# Editing a nanobody against a Eubacteriales peptidase S24/S26A/S26B/S26C domain-containing protein

Target sequence: MNNKEIQLEDVIQIIKEKLNSGGTVTFTPHGTSMYPMLRNGEDVVVLKKPEGRLKYLDVALYRRSNGDFVLHRVVGFDKDGKYIFCGDNQFHKERGITDENIIGVVTAFYRKGKHYTDNSLSYRFYKSAWEYIKAPMRMLYSVHRMNKSIKIIKKR

Starting nanobody, numbered sequentially along the chain: DVQLVESGGGLVQPGGSLRLSCAASGRTSDIFLMGWFRQAPGKAREFVVAILSNGRTYDAVSLEGRFTISRDNAKNTVYLQINSLRPEDTAVYYCASSTYFRSSGQLTEGGFQYWGQGTLVTVSS

All structures and outcomes here were predicted by a model, and none was measured.

## Round 1: phenylalanine 101 to tyrosine, arginine 102 to leucine, serine 103 to glycine

From what the model said, these CDR3 edits likely had little effect on binding, so the starting design remained the incumbent. Tyr101 kept phenylalanine's hydrophobic contacts and added hydrogen bonds to the backbone of target Ile6 and Leu8. Leu102 packed against target Thr28, while Gly103 gave up serine's bonds to Thr28 and His30 for one to Ile6. Gains and losses may have cancelled.

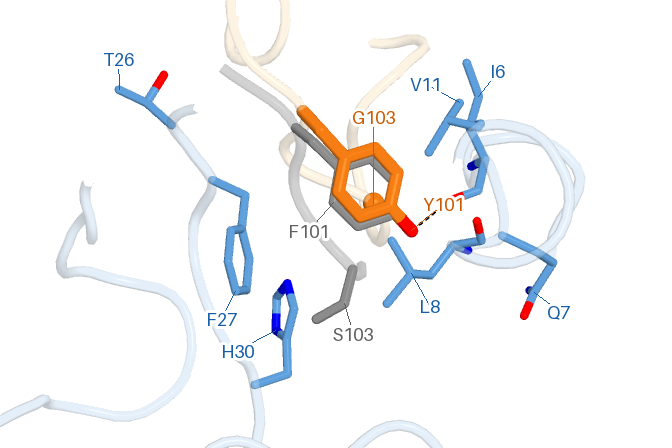
Phenylalanine 101 to tyrosine and serine 103 to glycine near target Ile6, Leu8 and His30, with old side chains gray, new ones orange and target residues blue. Each close-up shows one of several predicted models, with close polar atoms joined by dashes; only those that persist from model to model count as bonds in the text.

## Round 2: asparagine 54 to isoleucine, arginine 56 to leucine, phenylalanine 101 to serine

Predicted affinity for the target worsened sharply, and the incumbent stayed. The model could not place this variant reliably. In CDR2, Asn54 had touched target Ile14, and Arg56 had formed a salt bridge with target Asp10, which leucine cannot do. Serine also removed the ring lying against target Ile6, Leu8, Val11 and Phe27. Either loss could have been costly.

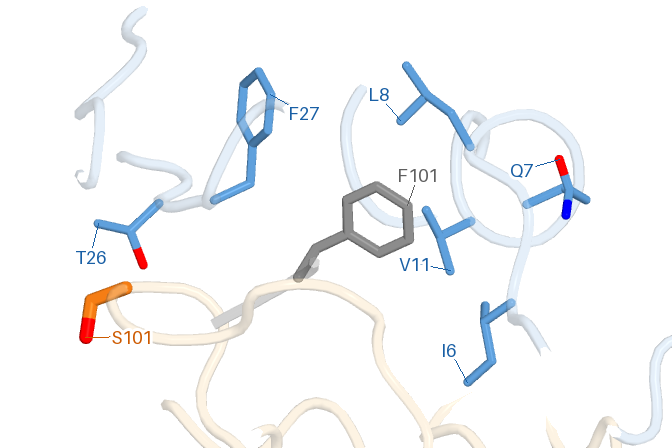
Phenylalanine 101 to serine, laid onto the earlier pose, near target Ile6, Leu8, Val11 and Phe27.

## Round 3: arginine 102 to tyrosine, serine 104 to arginine, glutamine 106 to arginine

My guess from the prediction was that these edits strengthened binding, and the variant became the incumbent. Tyr102 traded a hydrogen bond to target Gly41 for packing on Thr28 and His30. Arg104 kept serine's contact with target His30 and reached Glu5 to form a salt bridge. Arg106 lost glutamine's contact with target Ile6, while the binder's Phe101 shifted from target Leu8 toward Ile14 and Val25. The larger side chains at 102 and 104 plausibly helped, though neither was tested alone.

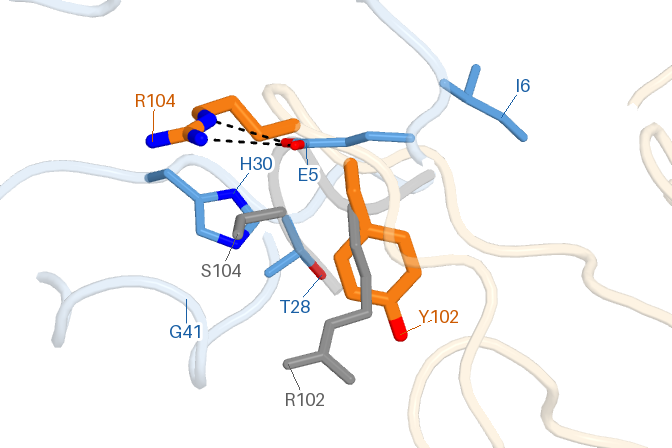
Serine 104 to arginine and arginine 102 to tyrosine near target Glu5, Thr28 and His30.

## Round 4: arginine 56 to lysine, tyrosine 100 to asparagine, serine 103 to alanine

In terms of predicted binding, these edits made the binder far superior to the incumbent, which it replaced. Lys56 preserved the salt bridge to target Asp10. Tyr100 had packed on target Thr26 and Val44, whereas Asn100 hydrogen-bonded to Thr26, Thr28 and the backbone of Phe27. A short amide seemed well matched to that strand's hydroxyls and exposed backbone. Ala103 lost serine's hydrogen bonds to target His30 but nestled against Phe27, Pro29 and His30, keeping its backbone bond to Thr28. The credit belonged to the set.

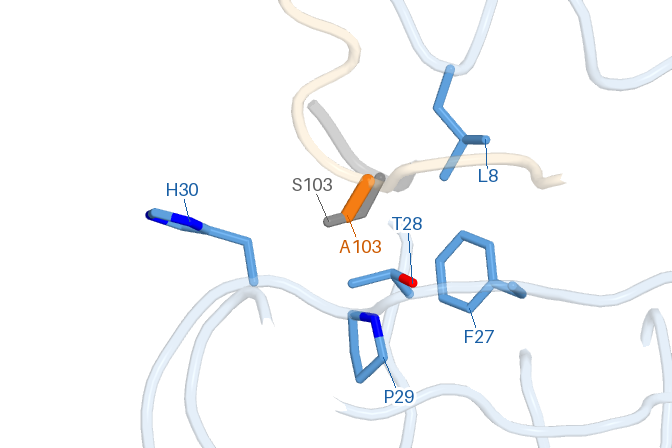
Serine 103 to alanine near target Phe27, Thr28, Pro29 and His30.

## Round 5: leucine 52 to serine, asparagine 54 to serine, arginine 104 to glutamate

According to the model, these edits likely diminished binding greatly, so the incumbent held. No dependable pose emerged. Leu52 had covered target Asp10 and Val11, and Asn54 had touched Asp10 and Ile14, so the serines probably left that helix poorly covered. Glu104 replaced an arginine bonded to target His30 and may have been repelled by nearby Glu5.

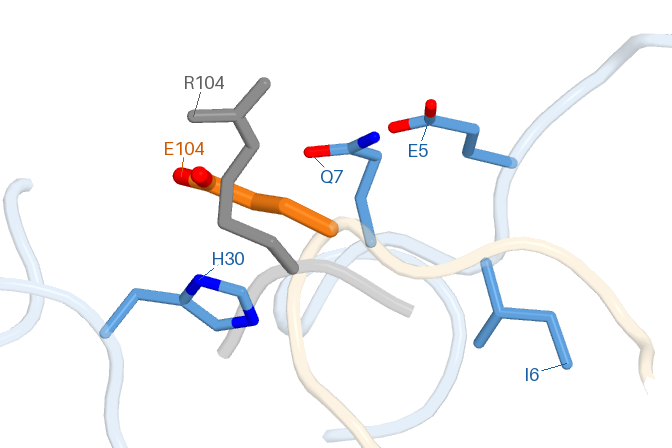
Arginine 104 to glutamate near target Glu5 and His30.

## Round 6: asparagine 100 to histidine, alanine 103 to leucine, arginine 104 to leucine

Computed affinity fell steeply, and the edits were dropped. His100 only grazed target Thr26, losing asparagine's hydrogen bonds. Leu103 touched target Thr28 but lost alanine's backbone bond and its fit against Phe27, Pro29 and His30. Leu104 could not replace arginine's hydrogen bond to target His30. Extra bulk at 100 and 103 may have pushed CDR3 off the strand.

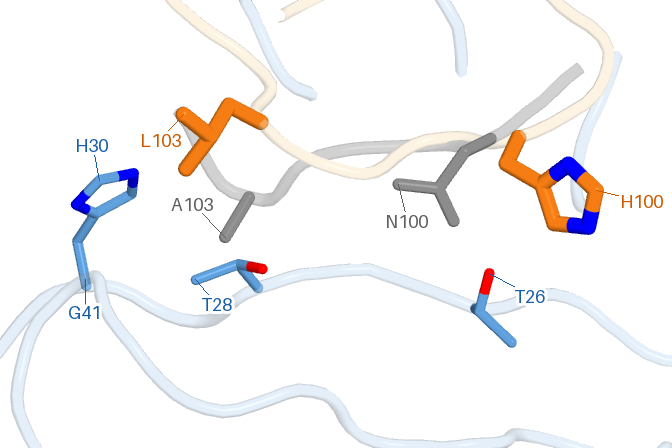
Alanine 103 to leucine and asparagine 100 to histidine near target Thr26, Thr28 and His30, with the old binder laid onto the new pose.

## Round 7: aspartate 30 to asparagine, tyrosine 58 to arginine, arginine 106 to asparagine

My reading of the model was that these edits weakened binding, leaving the incumbent in place. In CDR1, Asn30 reduced a salt bridge with target Lys18 to a hydrogen bond. Arg58 formed a salt bridge with target Asp10 but lost tyrosine's packing on Ile6, which Asn106 now touched. The binder's Phe101 slipped away from target Ile14, Ile15 and Val25. The new polar contacts apparently did not cover those losses.

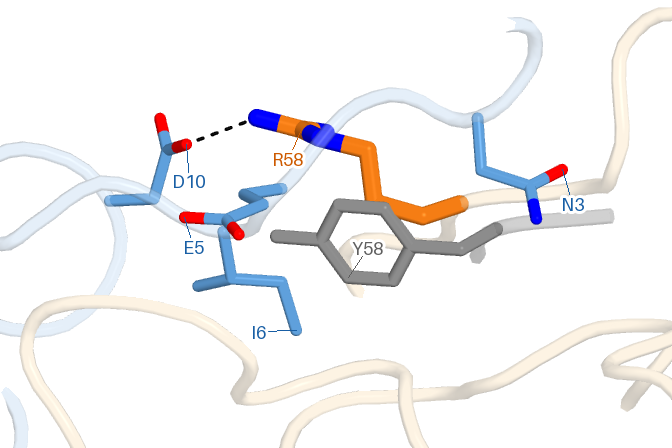
Tyrosine 58 to arginine near target Ile6 and Asp10.

## Round 8: serine 29 to asparagine, phenylalanine 101 to tyrosine, tyrosine 102 to leucine

As a binder, this variant was predicted to be far inferior to the incumbent and was discarded. Asn29 kept the backbone bond to target Lys18. Tyr101 retained most of phenylalanine's contacts but lost target Val11, and Leu102 left Thr28. Tyr101 and Leu102 had both been tolerated in round 1, so their effect may have depended on the surrounding loop. The contacts did not fully explain so large a drop.

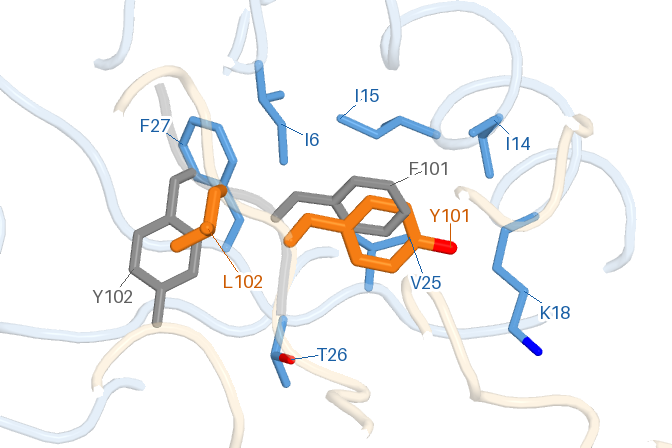
Phenylalanine 101 to tyrosine and tyrosine 102 to leucine near target Ile14, Ile15, Val25 and Phe27.

## Round 9: tyrosine 58 to phenylalanine, alanine 103 to proline, arginine 106 to leucine

The model suggested that these edits greatly diminished binding, and the incumbent stood. Phe58 still packed on target Ile6 but lacked the hydroxyl to bond with Asp10. Pro103 kept only target Phe27 and lost the backbone bond to Thr28, plausibly because proline has no amide hydrogen to donate. Leu106 gained contact with target Ile6, without rescuing the set.

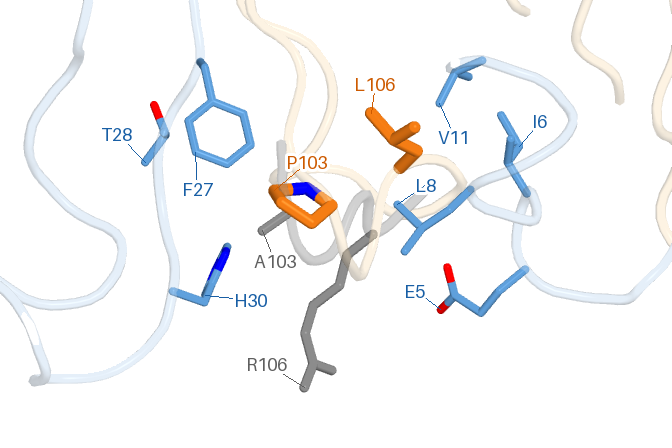
Alanine 103 to proline and arginine 106 to leucine near target Ile6, Phe27 and Thr28.

## Round 10: leucine 33 to isoleucine, asparagine 100 to arginine, phenylalanine 101 to isoleucine

Modelled affinity worsened by a wide margin, so nothing was carried forward. Ile33 in CDR1 only brushed target Ile6, where leucine had packed. Arg100 found no lasting partner in place of asparagine's hydrogen bonds. Ile101 still touched target Ile14, Ile15 and Val25 but lost Val11, Phe27 and the backbone bonds to Thr26 and Thr28. Hydrophobicity alone seemed insufficient to hold this loop against the strand.

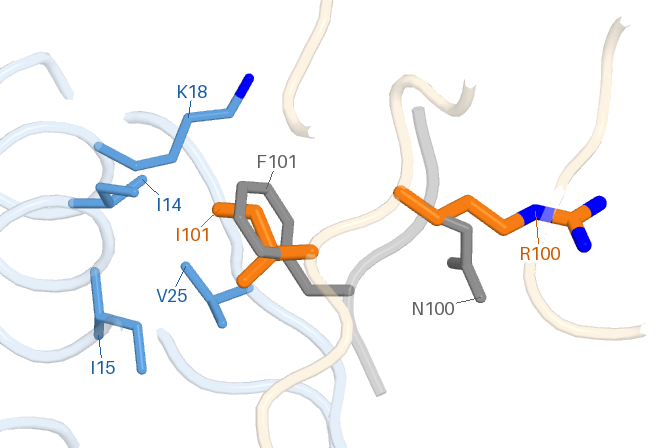
Phenylalanine 101 to isoleucine and asparagine 100 to arginine near target Ile14, Ile15 and Val25, with the old binder laid onto the new pose.

## Round 11: leucine 52 to alanine, phenylalanine 101 to histidine, arginine 104 to glutamine

Going by the prediction, my guess was that these edits weakened binding severely, and the incumbent remained. The pose was too uncertain to interpret. Alanine probably fell short of target Val11, which Leu52 had reached, and histidine offered a smaller, more polar ring to the hydrophobic patch around Phe101. Gln104 also replaced the arginine that had rested on target His30.

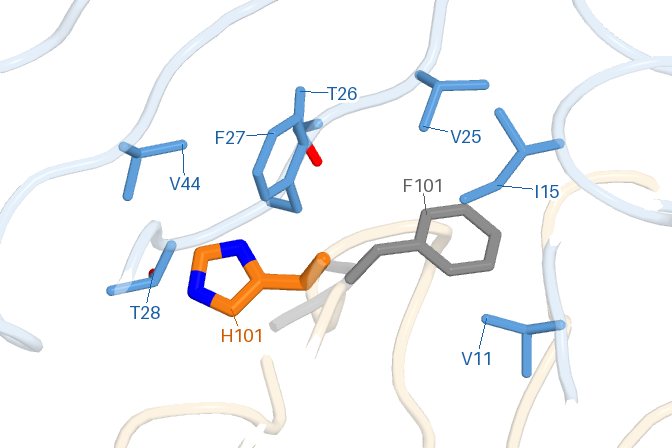
Phenylalanine 101 to histidine near target Val11, Ile15, Val25 and Phe27.

## Round 12: leucine 52 to tyrosine, asparagine 100 to threonine, glycine 105 to leucine

For binding the target, these edits presumably made the model's variant far inferior to the incumbent, which was kept. No trustworthy pose was found. Tyr52 may have crowded target Asp10 and Val11, and threonine may have been too short to reproduce Asn100's hydrogen bonds. Gly105 had paired with the backbone of target Ile6, an arrangement a side chain could have disturbed.

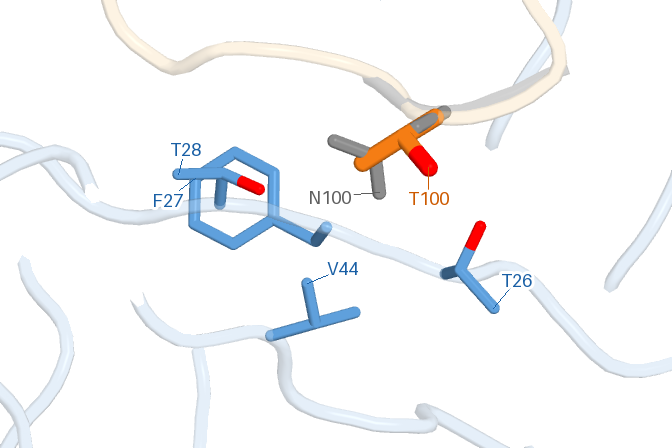
Asparagine 100 to threonine near target Thr26, Phe27 and Thr28.

## Round 13: tyrosine 102 to phenylalanine, arginine 104 to tyrosine, arginine 106 to histidine

From the model's output, these edits likely diminished binding, and they were not retained. Phe102 packed on target Thr28 as tyrosine had. Tyr104 lay against target Glu5 and His30 but lost arginine's hydrogen bond, while His106 gained Ile6 and Val11. The binder's Phe32 and Leu52 both lost target Val11, so the new packing may have displaced existing contacts.

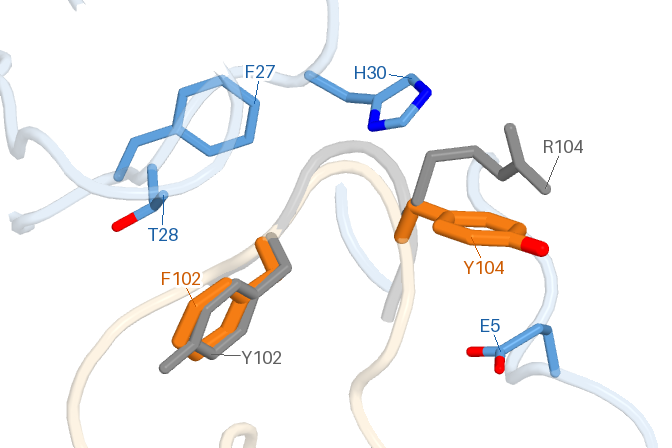
Arginine 104 to tyrosine and tyrosine 102 to phenylalanine near target Glu5, Thr28 and His30.

## Round 14: leucine 52 to phenylalanine, serine 53 to aspartate, leucine 107 to phenylalanine

Predicted affinity dropped heavily, and the incumbent was unchanged. The model settled on no convincing pose. Leu52 had fitted against target Asp10 and Val11, and Leu107 against Lys4 and Ile6, where rigid rings may have fitted poorly. Asp53 also put a charge where serine had skimmed the hydrophobic target Ile14.

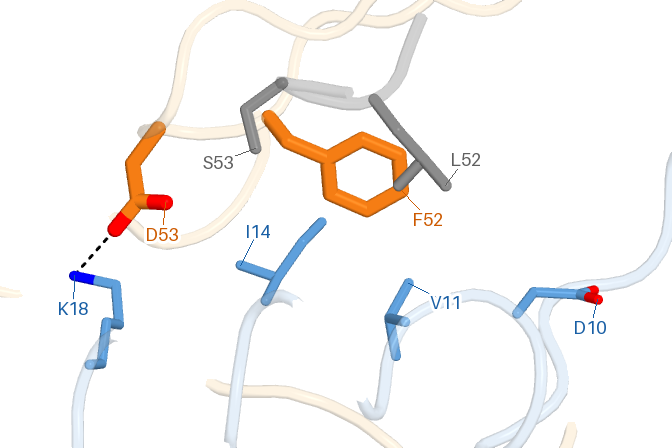
Leucine 52 to phenylalanine and serine 53 to aspartate near target Asp10, Val11 and Ile14.

## Round 15: tyrosine 58 to asparagine, phenylalanine 101 to methionine, tyrosine 102 to phenylalanine

I took the prediction to mean that these edits weakened binding greatly, so the incumbent stayed. The variant could not be positioned with confidence. Asn58 removed the ring that had covered target Ile6, and flexible Met101 may have filled the hydrophobic patch less well than phenylalanine. Phe102 had preserved contact with target Thr28 in round 13, making it a less likely culprit.

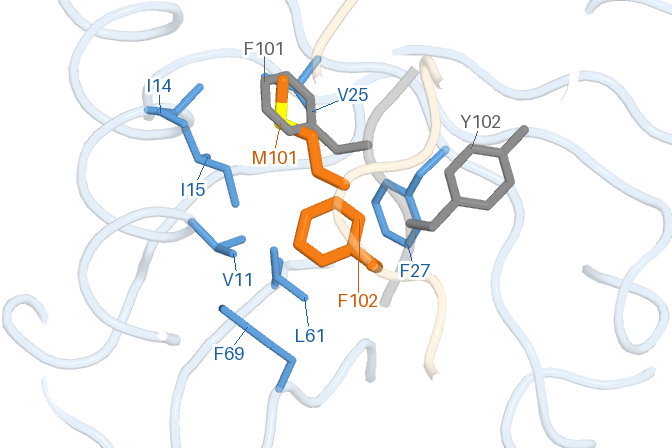
Phenylalanine 101 to methionine and tyrosine 102 to phenylalanine near target Val11, Ile14, Val25 and Phe27.

## The final design and what the target wants

The best design came from round 4, carrying Lys56, Asn100, Tyr102, Ala103, Arg104 and Arg106. It had a confidently modelled interface and was predicted to bind far better than the start.

Final sequence: DVQLVESGGGLVQPGGSLRLSCAASGRTSDIFLMGWFRQAPGKAREFVVAILSNGKTYDAVSLEGRFTISRDNAKNTVYLQINSLRPEDTAVYYCASSTNFYARGRLTEGGFQYWGQGTLVTVSS

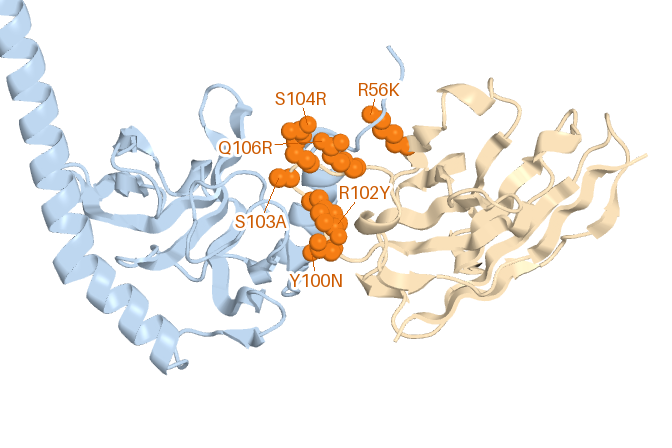
The whole final complex, with the target pale blue, the binder pale orange and side chains that differ from the start as orange spheres.

The predictions favored a CDR3 paired backbone to backbone with target Thr26 and Thr28. Binder Phe101 anchored it among target Val11, Ile14, Ile15, Val25 and Phe27, flanked by a short hydrogen-bonding asparagine at 100, an aromatic at 102 and a small alanine at 103. Arg104 lay against target His30, while Gly105 and Leu107 held target Ile6.

Along the target's helix, the predictions favored a medium aliphatic side chain at binder position 52, a positive charge at 56 and a tyrosine at 58 facing target Asp10, and a negative charge at 30 facing target Lys18.

They disfavored sets that shrank or enlarged Leu52, replaced Phe101 with anything but tyrosine (tolerated only in the starting context), or put leucine or proline at 103. Adding contacts at 106 never rescued a variant. Because edits always came in groups, each single-position preference remains an inference.